# Binder substitutions along a strand of a millet DUF6598 domain

An arginine in a loop, close to a strand rich in hydrophobic residues, was the most distinctive feature of this site on the DUF6598 domain-containing protein from Panicum miliaceum. All structures and binding outcomes here came from computational prediction, and none was measured in an assay.

Target sequence: MDVGLMYSVIKRTTSVSRLSKVDLIFAYVKKALEGTIEIRVLSGPDAFYGNISACTTEVPSHILLYDSDVHGANTLGNDRVIQLLRRVVAVSVDQMLIFHINARNSDQDANINHYICDFTPLMKGSDKLEITCGVYKLQIKVTWSTLLLK

Starting minibinder, 70 residues: LPDYIDIDIKISSGEPDLKVVEKLLLKIKELFKKKPAVTKMLVFIRKDKNTDEKYFEQIKALVERVFKDL

The two are predicted to dock like this:
């Protein structure tokens, strides 16, 4: 054990605990920007079959955003926005937000299409990316803000 | 830029041990209080679709109680 990263010098600590039927992911995220995530199905079926997760370069624990096998596939509304389990993430200003997308072309398809992308946090404003994963064309949009005290 | 605490909680089927969860949440609360750079806390709670809703409500109530004075 040759490197002890000092908590106050190095950003964040990730802790994953299994607490009697509870999985708790705890992260201390230093110098963070707040990202709000929207994922829209531009082309493809009327439900998203697969899973979507996020992590950062510093925090490798994946935060689950959507999983049709665990939480059910929701039929997309008129806006075709995927209903995520959470939409807000905190990302250190010097890290990247990384999405892992796994899509099946249909509910029963055993073939899984994989896509990985990243976003560099911005002090303000939105960033978006259009990607193709199997039959899906997705728009991934992240809107960044700084913390404002009121 | 502020520091954040992010807590993501997933509840599996079966009865959670609320005392063990509370102990960890209280330790996280103490970290929040002693680190003045931390001004925001994100807390997300979810359950598997087969998990009894009462366990979700118990964990939600516990989280709200532990952090209500922040």
């Amino acid at each position: 054990m040759d490197v002890g990263l000092m908590y106050s010098v190095i950003k964040r600590t990730t802790s994953v605990s299994r607490l009697s039927k509870v999985d708790l992911i705890f992260a201390y995220v230093k110098k963070a920007l707040e990202g709000t995530i929207e994922i829209r199905v531009l082309s493809g079926p009327d439900a998203f079959y697969g899973n979507i997760s996020a992590c950062t370069t510093e925090v490798p624990s994946h935060i689950l955003l959507y999983d049709s096998d665990v939480h059910g596939a929701n039929t997309l509304g008129n806006d075709r926005v995927i209903q995520l389990l959470r939409r807000v993430v905190a990302v250190s200003v010097d890290q990247m937000l990384i999405f892992h997308i796994n899509a099946r072309n249909s509910d029963q398809d055993a073939n899984i299409n994989h896509y990985i992308c990243d976003f560099t946090p911005l002090m303000k404003g939105s960033d978006k990316l259009e990607i193709t994963c199997g039959v899906y064309k997705l728009q991934i949009k992240v809107t960044w803000s700084t913390l404002l005290l009121k | 830029l502020p520091d954040y605490i992010d807590i993501d909680i997933k509840i599996s089927s079966g009865e959670p041990d609320l005392k063990v969860v509370e102990k960890l949440l209280l330790k996280i609360k103490e970290l929040f209080k002693k680190k003045p750079a931390v001004t925001k806390m994100l807390v997300f709670i979810r359950k598997d679709k087969n998990t009894d809703e009462k366990y979700f409500e118990q964990i939600k109530a516990l989280v709200e109680r532990v952090f209500k004075d922040l």

The binder's first strand paired backbone to backbone with the target strand running from D23 to V29. Aspartates at binder positions 6 and 8 formed salt bridges with the arginine, target R86, while hydrophobic side chains from that strand and the first helix covered target L24 and F26.

Each design was compared with the baseline, the best design up to that point. Below, "position" always refers to the binder, and names such as R86 refer to the target.

## 1. Positions 5, 16 and 46

With I to W at position 5, P to Y at position 16 and R to F at position 46, the design was predicted to bind much worse. The strand tryptophan reached Y28 as well as F26, and the loop tyrosine lay against S20, K21 and V22. On the second strand, phenylalanine rested on L85, replacing a hydrogen bond to the L64 backbone. Other packing on V22 and Y28 disappeared, so the bulky rings may have disturbed the surrounding fit.

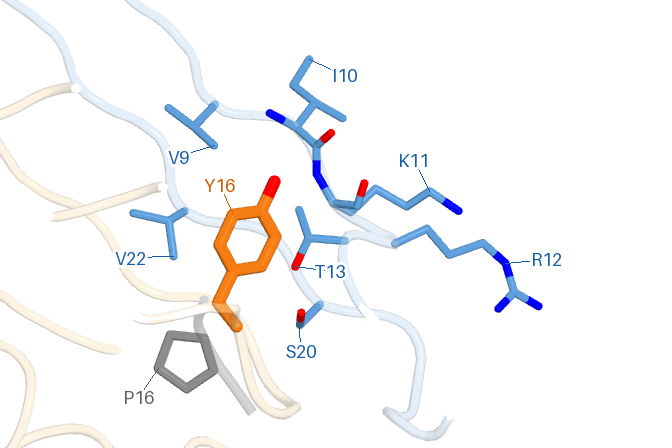
P to Y at position 16 near target S20 and V22, with the old side chain gray, the new one orange and target residues blue. These views use one predicted model apiece and draw its polar contacts as dashes; the text follows the consensus of the predictions, so the two can differ.

## 2. Positions 6, 12 and 46

Substituting D to N at position 6, S to Q at position 12 and R to I at position 46 reduced predicted binding. Asparagine still hydrogen-bonded to R86 but lacked the charge for a salt bridge, a plausible cost. Glutamine added a hydrogen bond to D23, isoleucine only grazed L85, and the tyrosine at position 4 lost its hydrogen bond to E34.

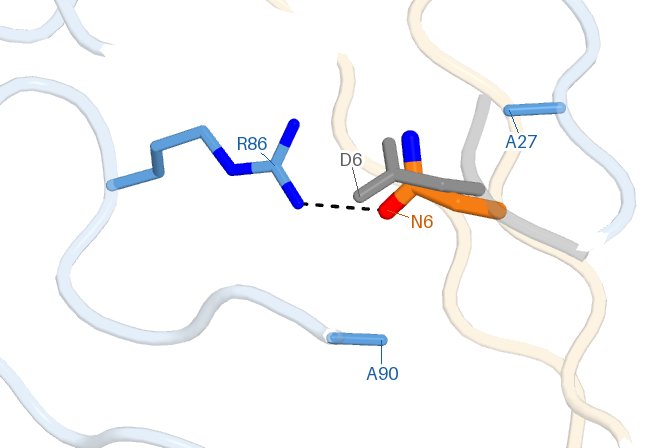
D to N at position 6, with target A27, R86 and A90.

## 3. Positions 7, 35 and 40

The modelled interface improved with I to V at position 7, K to N at position 35 and K to R at position 40. Valine and asparagine preserved the existing packing on L24 and Y28, respectively. On the second strand, where lysine had made no stable contact, the longer arginine formed a salt bridge with E34 and lay against L147. That was the most visible gain, though its contribution was not isolated. All three substitutions entered the baseline.

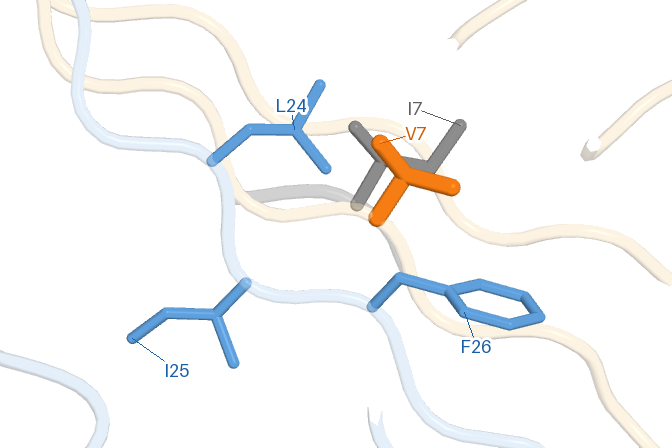
I to V at position 7, with target L24, I25 and F26.

## 4. Positions 6, 11 and 43

D to S at position 6, I to V at position 11 and V to A at position 43 were together expected to hurt. Serine reduced the R86 salt bridge to a hydrogen bond, again suggesting that charge mattered there. Position 11 still only brushed K21, and position 43 remained out of steady contact. Position 10 gained a salt bridge with D23, but position 46 let go of L64 and L85.

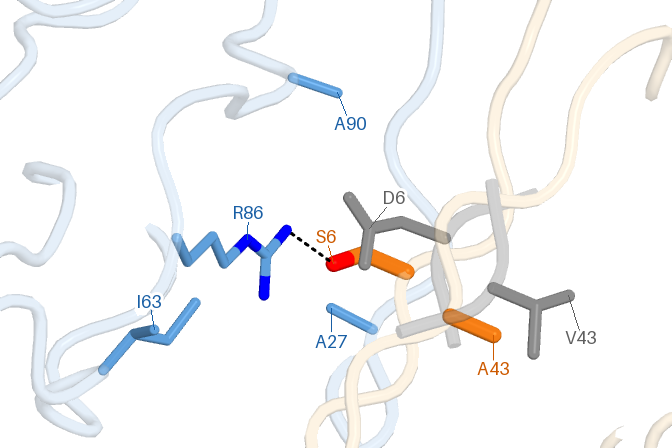
D to S at position 6 and V to A at position 43, with target A27, I63 and R86.

## 5. Positions 3, 15 and 49

Predicted binding fell sharply with D to N at position 3, E to A at position 15 and K to R at position 49. Asparagine reproduced the aspartate's contacts with Y28, K30 and K31, although it gave up a negative charge near those lysines. The loop alanine scarcely met the target, and arginine loosened the packing on H71. The first helix also lost contacts with V22, F26 and Y28, which the substitutions did not readily explain.

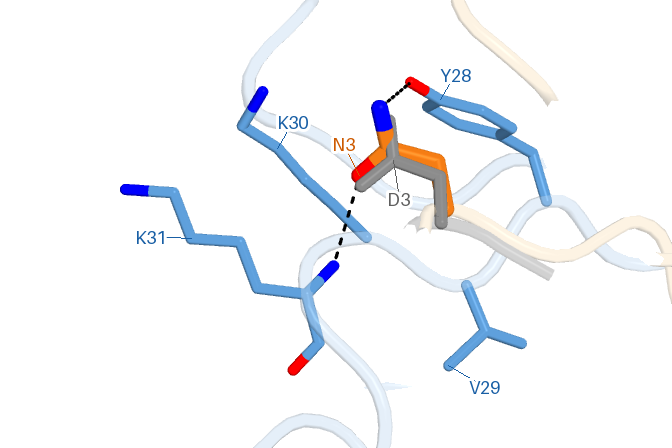
D to N at position 3, with target Y28, K30 and K31.

## 6. Positions 5, 9 and 47

The design carrying I to S at position 5, I to D at position 9 and K to L at position 47 was predicted to bind far worse. The model could not place it reliably, so its contacts were unknown. In the baseline, positions 5 and 47 had touched the target only lightly, whereas position 9 sat on L24. Putting a charge against that leucine was a likely problem.

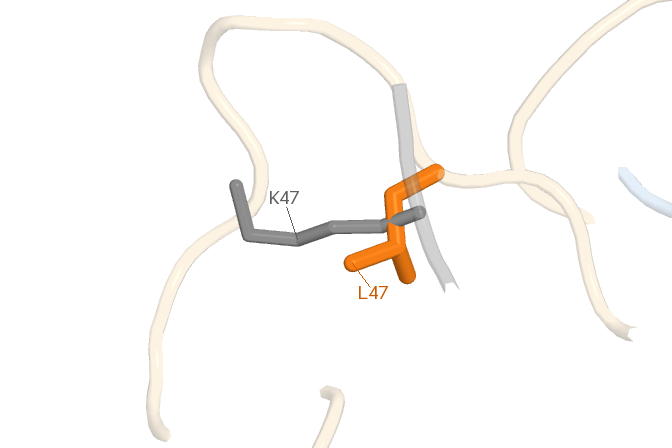
K to L at position 47, overlaid on the earlier design's pose, with no target residue near enough to draw.

## 7. Positions 6, 8 and 12

The modelled interface deteriorated badly after D to S at position 6, D to N at position 8 and S to N at position 12. Backbone pairing survived at each site, and position 8 gained packing on I63. However, R86 was left with neutral hydrogen-bond partners in place of the aspartates. The drop exceeded that of design 4, consistent with each charge contributing, although the accompanying substitutions differed.

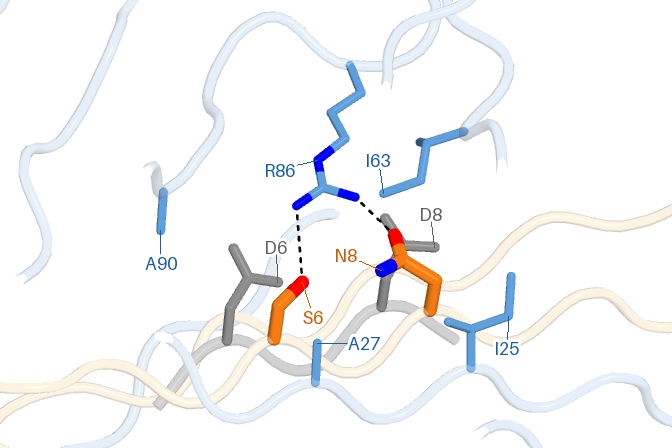
D to N at position 8 and D to S at position 6, with target I25, A27 and R86.

## 8. Positions 3, 10 and 14

D to Y at position 3, K to E at position 10 and G to H at position 14 gave a design predicted to bind worse. Tyrosine lay against Y28, K30 and K31 without the aspartate's hydrogen bonds to Y28 and the K31 backbone. Glutamate gained a hydrogen bond to H71, and the loop histidine found no lasting partner. As in design 5, removing the acid near the target lysines may have cost something.

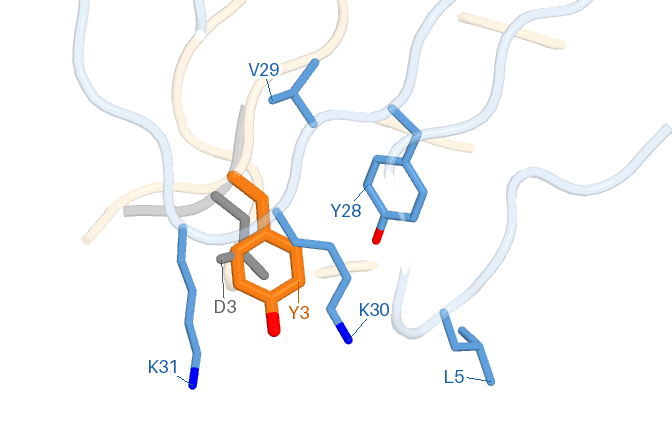
D to Y at position 3, with target Y28, K30 and K31.

## 9. Positions 2, 14 and 48

Predicted binding was reduced by P to W at position 2, G to Y at position 14 and D to S at position 48, all in loops. Tryptophan kept the backbone bond to A32 but packed on L149 instead of L147, and tyrosine reached K21. Serine largely withdrew from V70, while position 1 lost L33. The new aromatic contacts apparently did not make up for those losses.

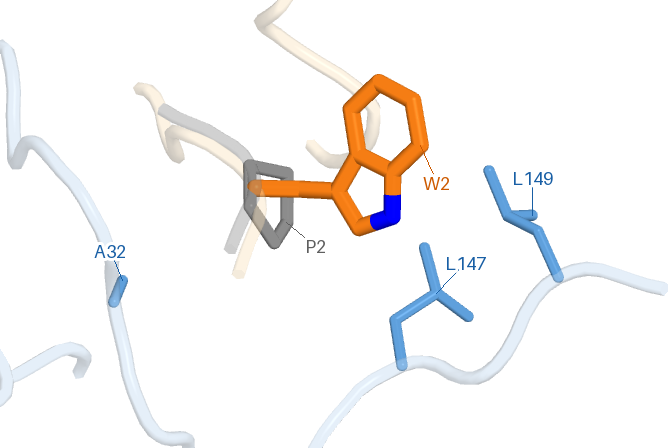
P to W at position 2, with target A32, L147 and L149.

## 10. Positions 11, 20 and 46

I to V at position 11, V to E at position 20 and R to S at position 46 were together expected to help. Valine still barely reached K21, and the glutamate in the first helix just touched L19. Serine kept the packing on L85 but gave up the hydrogen bond to L64, while position 59 in the second helix gained contact with V22.

These contacts did not clearly explain the gain. Since phenylalanine and isoleucine at position 46 had accompanied declines, a small polar residue may have suited it better. This design became the baseline.

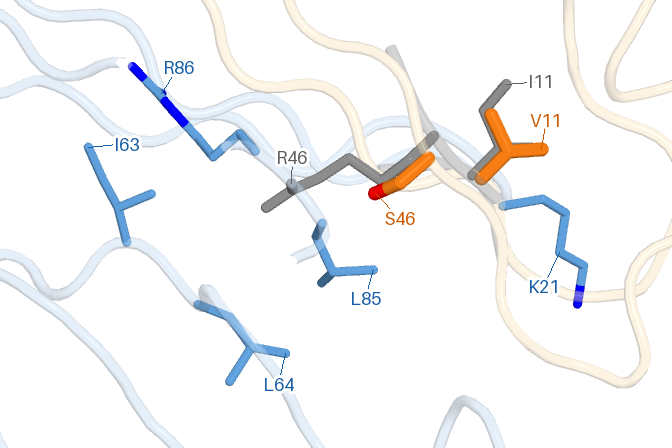
R to S at position 46 and I to V at position 11, with target K21, L64 and L85.

## 11. Positions 8, 12 and 42

With D to Q at position 8, S to K at position 12 and L to I at position 42, predicted binding dropped steeply. Glutamine packed on I63 but lost the R86 salt bridge, and lysine's new salt bridge with D23 evidently did not compensate. Position 42 remained marginal, while other binder residues lost packing on V88 and V70. Neutralizing position 8 was the feature shared with design 7.

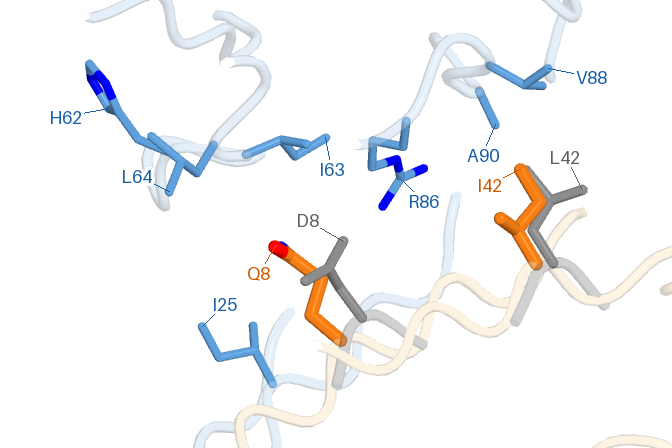
D to Q at position 8 and L to I at position 42, with target I63, R86 and V88.

## 12. Positions 4, 8 and 24

Y to H at position 4, D to M at position 8 and L to I at position 24 were expected to hurt greatly. Histidine retained the packing on A32, E34 and A90 but not the hydrogen bond to E34. Methionine lay on I25 and I63, and R86 lost its salt bridges to both positions 8 and 6. In the first helix, isoleucine kept L24 but lost V3 and L19. Hydrophobic packing seemed a poor substitute for charge pairing at R86.

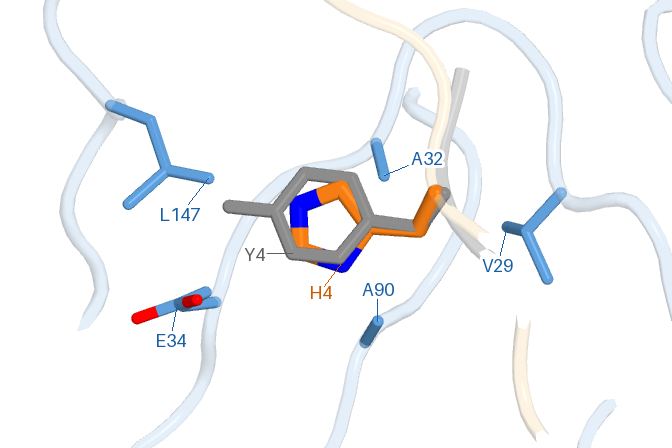
Y to H at position 4, with target A32, E34 and A90.

## 13. Positions 10, 21 and 24

The modelled interface deteriorated with K to W at position 10, V to Y at position 21 and L to I at position 24. Tryptophan extended the lysine's packing on L64 and L85 to V70 and H71, but second-strand contacts with V88 and L85 vanished. Tyrosine traded L19 for L24, and isoleucine again lost V3 and L19. The helix's weaker hold on that hydrophobic patch may have contributed.

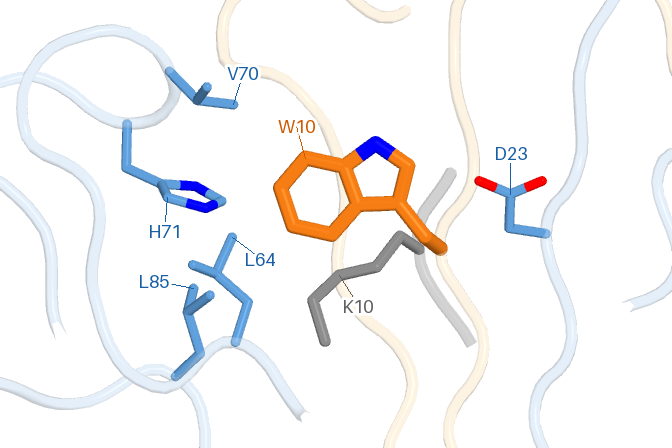
K to W at position 10, with target L64, V70, H71 and L85.

## 14. Positions 3, 6 and 20

Binding was predicted to be much worse with D to P at position 3, D to Y at position 6 and E to D at position 20. Proline, which cannot donate a hydrogen bond, kept only the packing on Y28. Tyrosine exchanged the R86 salt bridge for contacts with A27, V29, V59 and I63, and position 20 remained peripheral. The binder shifted, and position 8 also lost its salt bridge, suggesting that the replaced aspartates had helped hold the pose.

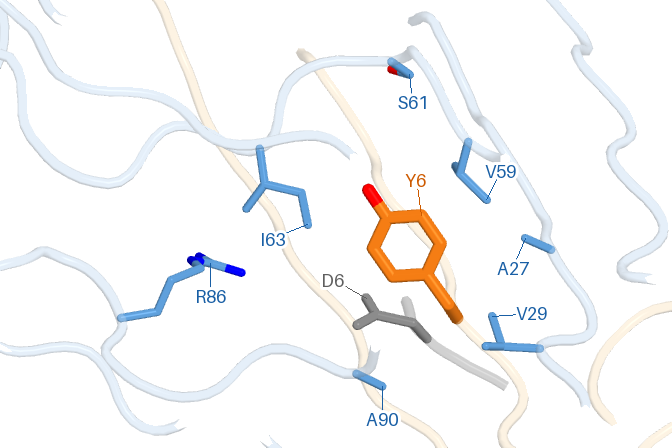
D to Y at position 6, with target A27, V59, I63 and R86.

## 15. Positions 4, 9 and 38

Y to I at position 4, I to K at position 9 and V to M at position 38 greatly reduced predicted binding. No dependable binding arrangement emerged. The original side chains had covered A32 and A90, L24, and Y28, respectively. As in design 6, position 9 carried a charge, now positive, suggesting that neither sign suited L24. Losing the ring at position 4 could also have mattered.

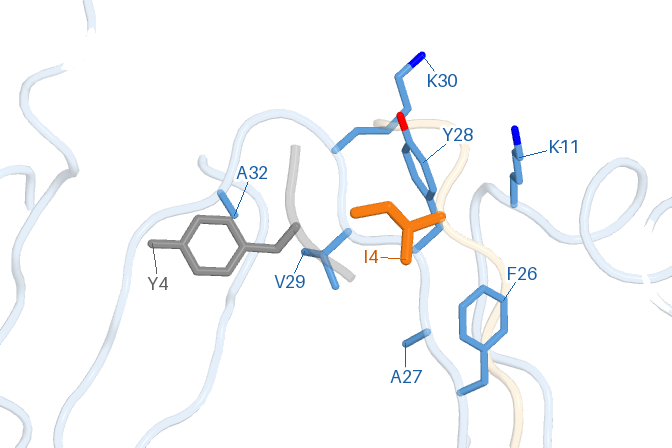
Y to I at position 4, overlaid on the earlier design's pose, with target V29, K30 and A32.

## 16. Positions 4, 31 and 40

Predicted binding was essentially unchanged by Y to W at position 4, L to V at position 31 and R to A at position 40. Tryptophan lost the hydrogen bond to E34 but kept the tyrosine's packing and reached L147, which alanine had vacated. The helix valine touched both F26 and Y28. The E34 salt bridge also disappeared, so it was either dispensable or offset by the new packing. The baseline was retained.

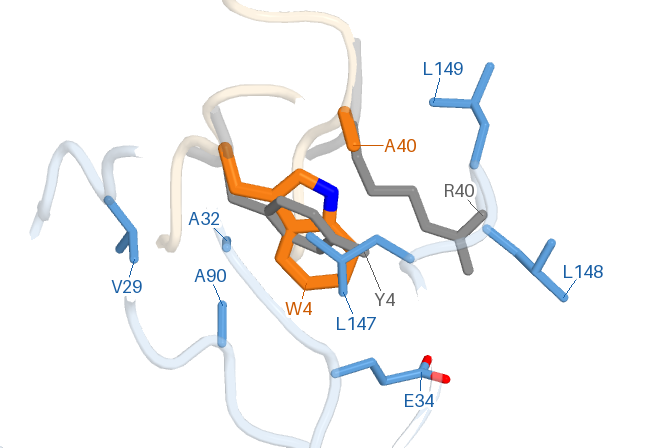
Y to W at position 4 and R to A at position 40, with target A32, E34 and L147.

## 17. Positions 1, 9 and 37

Combining L to F at position 1, I to T at position 9 and A to L at position 37 was expected to hurt. Phenylalanine exchanged T146 for M123, and position 37 still only skimmed Y28. The smaller, more polar threonine barely reached L24, which also lost packing from positions 24 and 28. This fitted the earlier indications that position 9 needed a hydrophobic side chain.

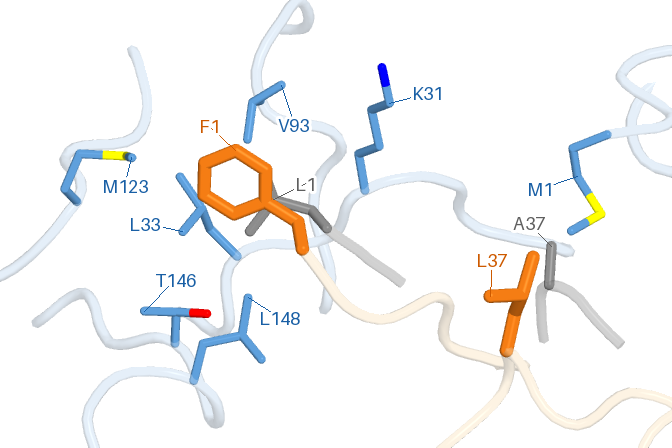
L to F at position 1 and A to L at position 37, with target K31, L33, V93 and M123.

## What the predictions favor

Design 10 was the best overall, with a confidently modelled interface and better predicted binding than the start. It carried valines at positions 7 and 11, glutamate at 20, asparagine at 35, arginine at 40 and serine at 46.

Final sequence: LPDYIDVDIKVSSGEPDLKEVEKLLLKIKELFKKNPAVTRMLVFISKDKNTDEKYFEQIKALVERVFKDL

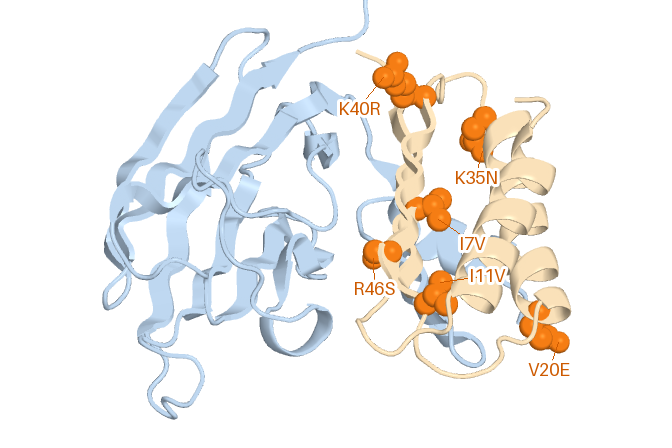
The final complex, with the target pale blue, the binder pale orange and side chains that differ from the start as orange spheres.

Because substitutions always came in groups, preferences at single positions remained inferences. The predictions favored a binder strand paired along the target from K21 to A32, with aspartates at positions 6 and 8 facing R86. They favored aliphatic side chains at positions 7, 9, 24 and 28 around L24, and hydrophobic cover of F26 from positions 5 and 31.

Near the binder's N terminus, the preferred residues were aspartate at position 3, beside Y28 and K30, and a large aromatic at position 4, over A32 and A90. Serine at position 46 suited the region near L85, while arginine at position 40 offered a useful but apparently replaceable link to E34.

The changes to avoid were neutralizing the partners of R86, placing a charged or polar residue at position 9, and adding bulky rings at the expense of established contacts.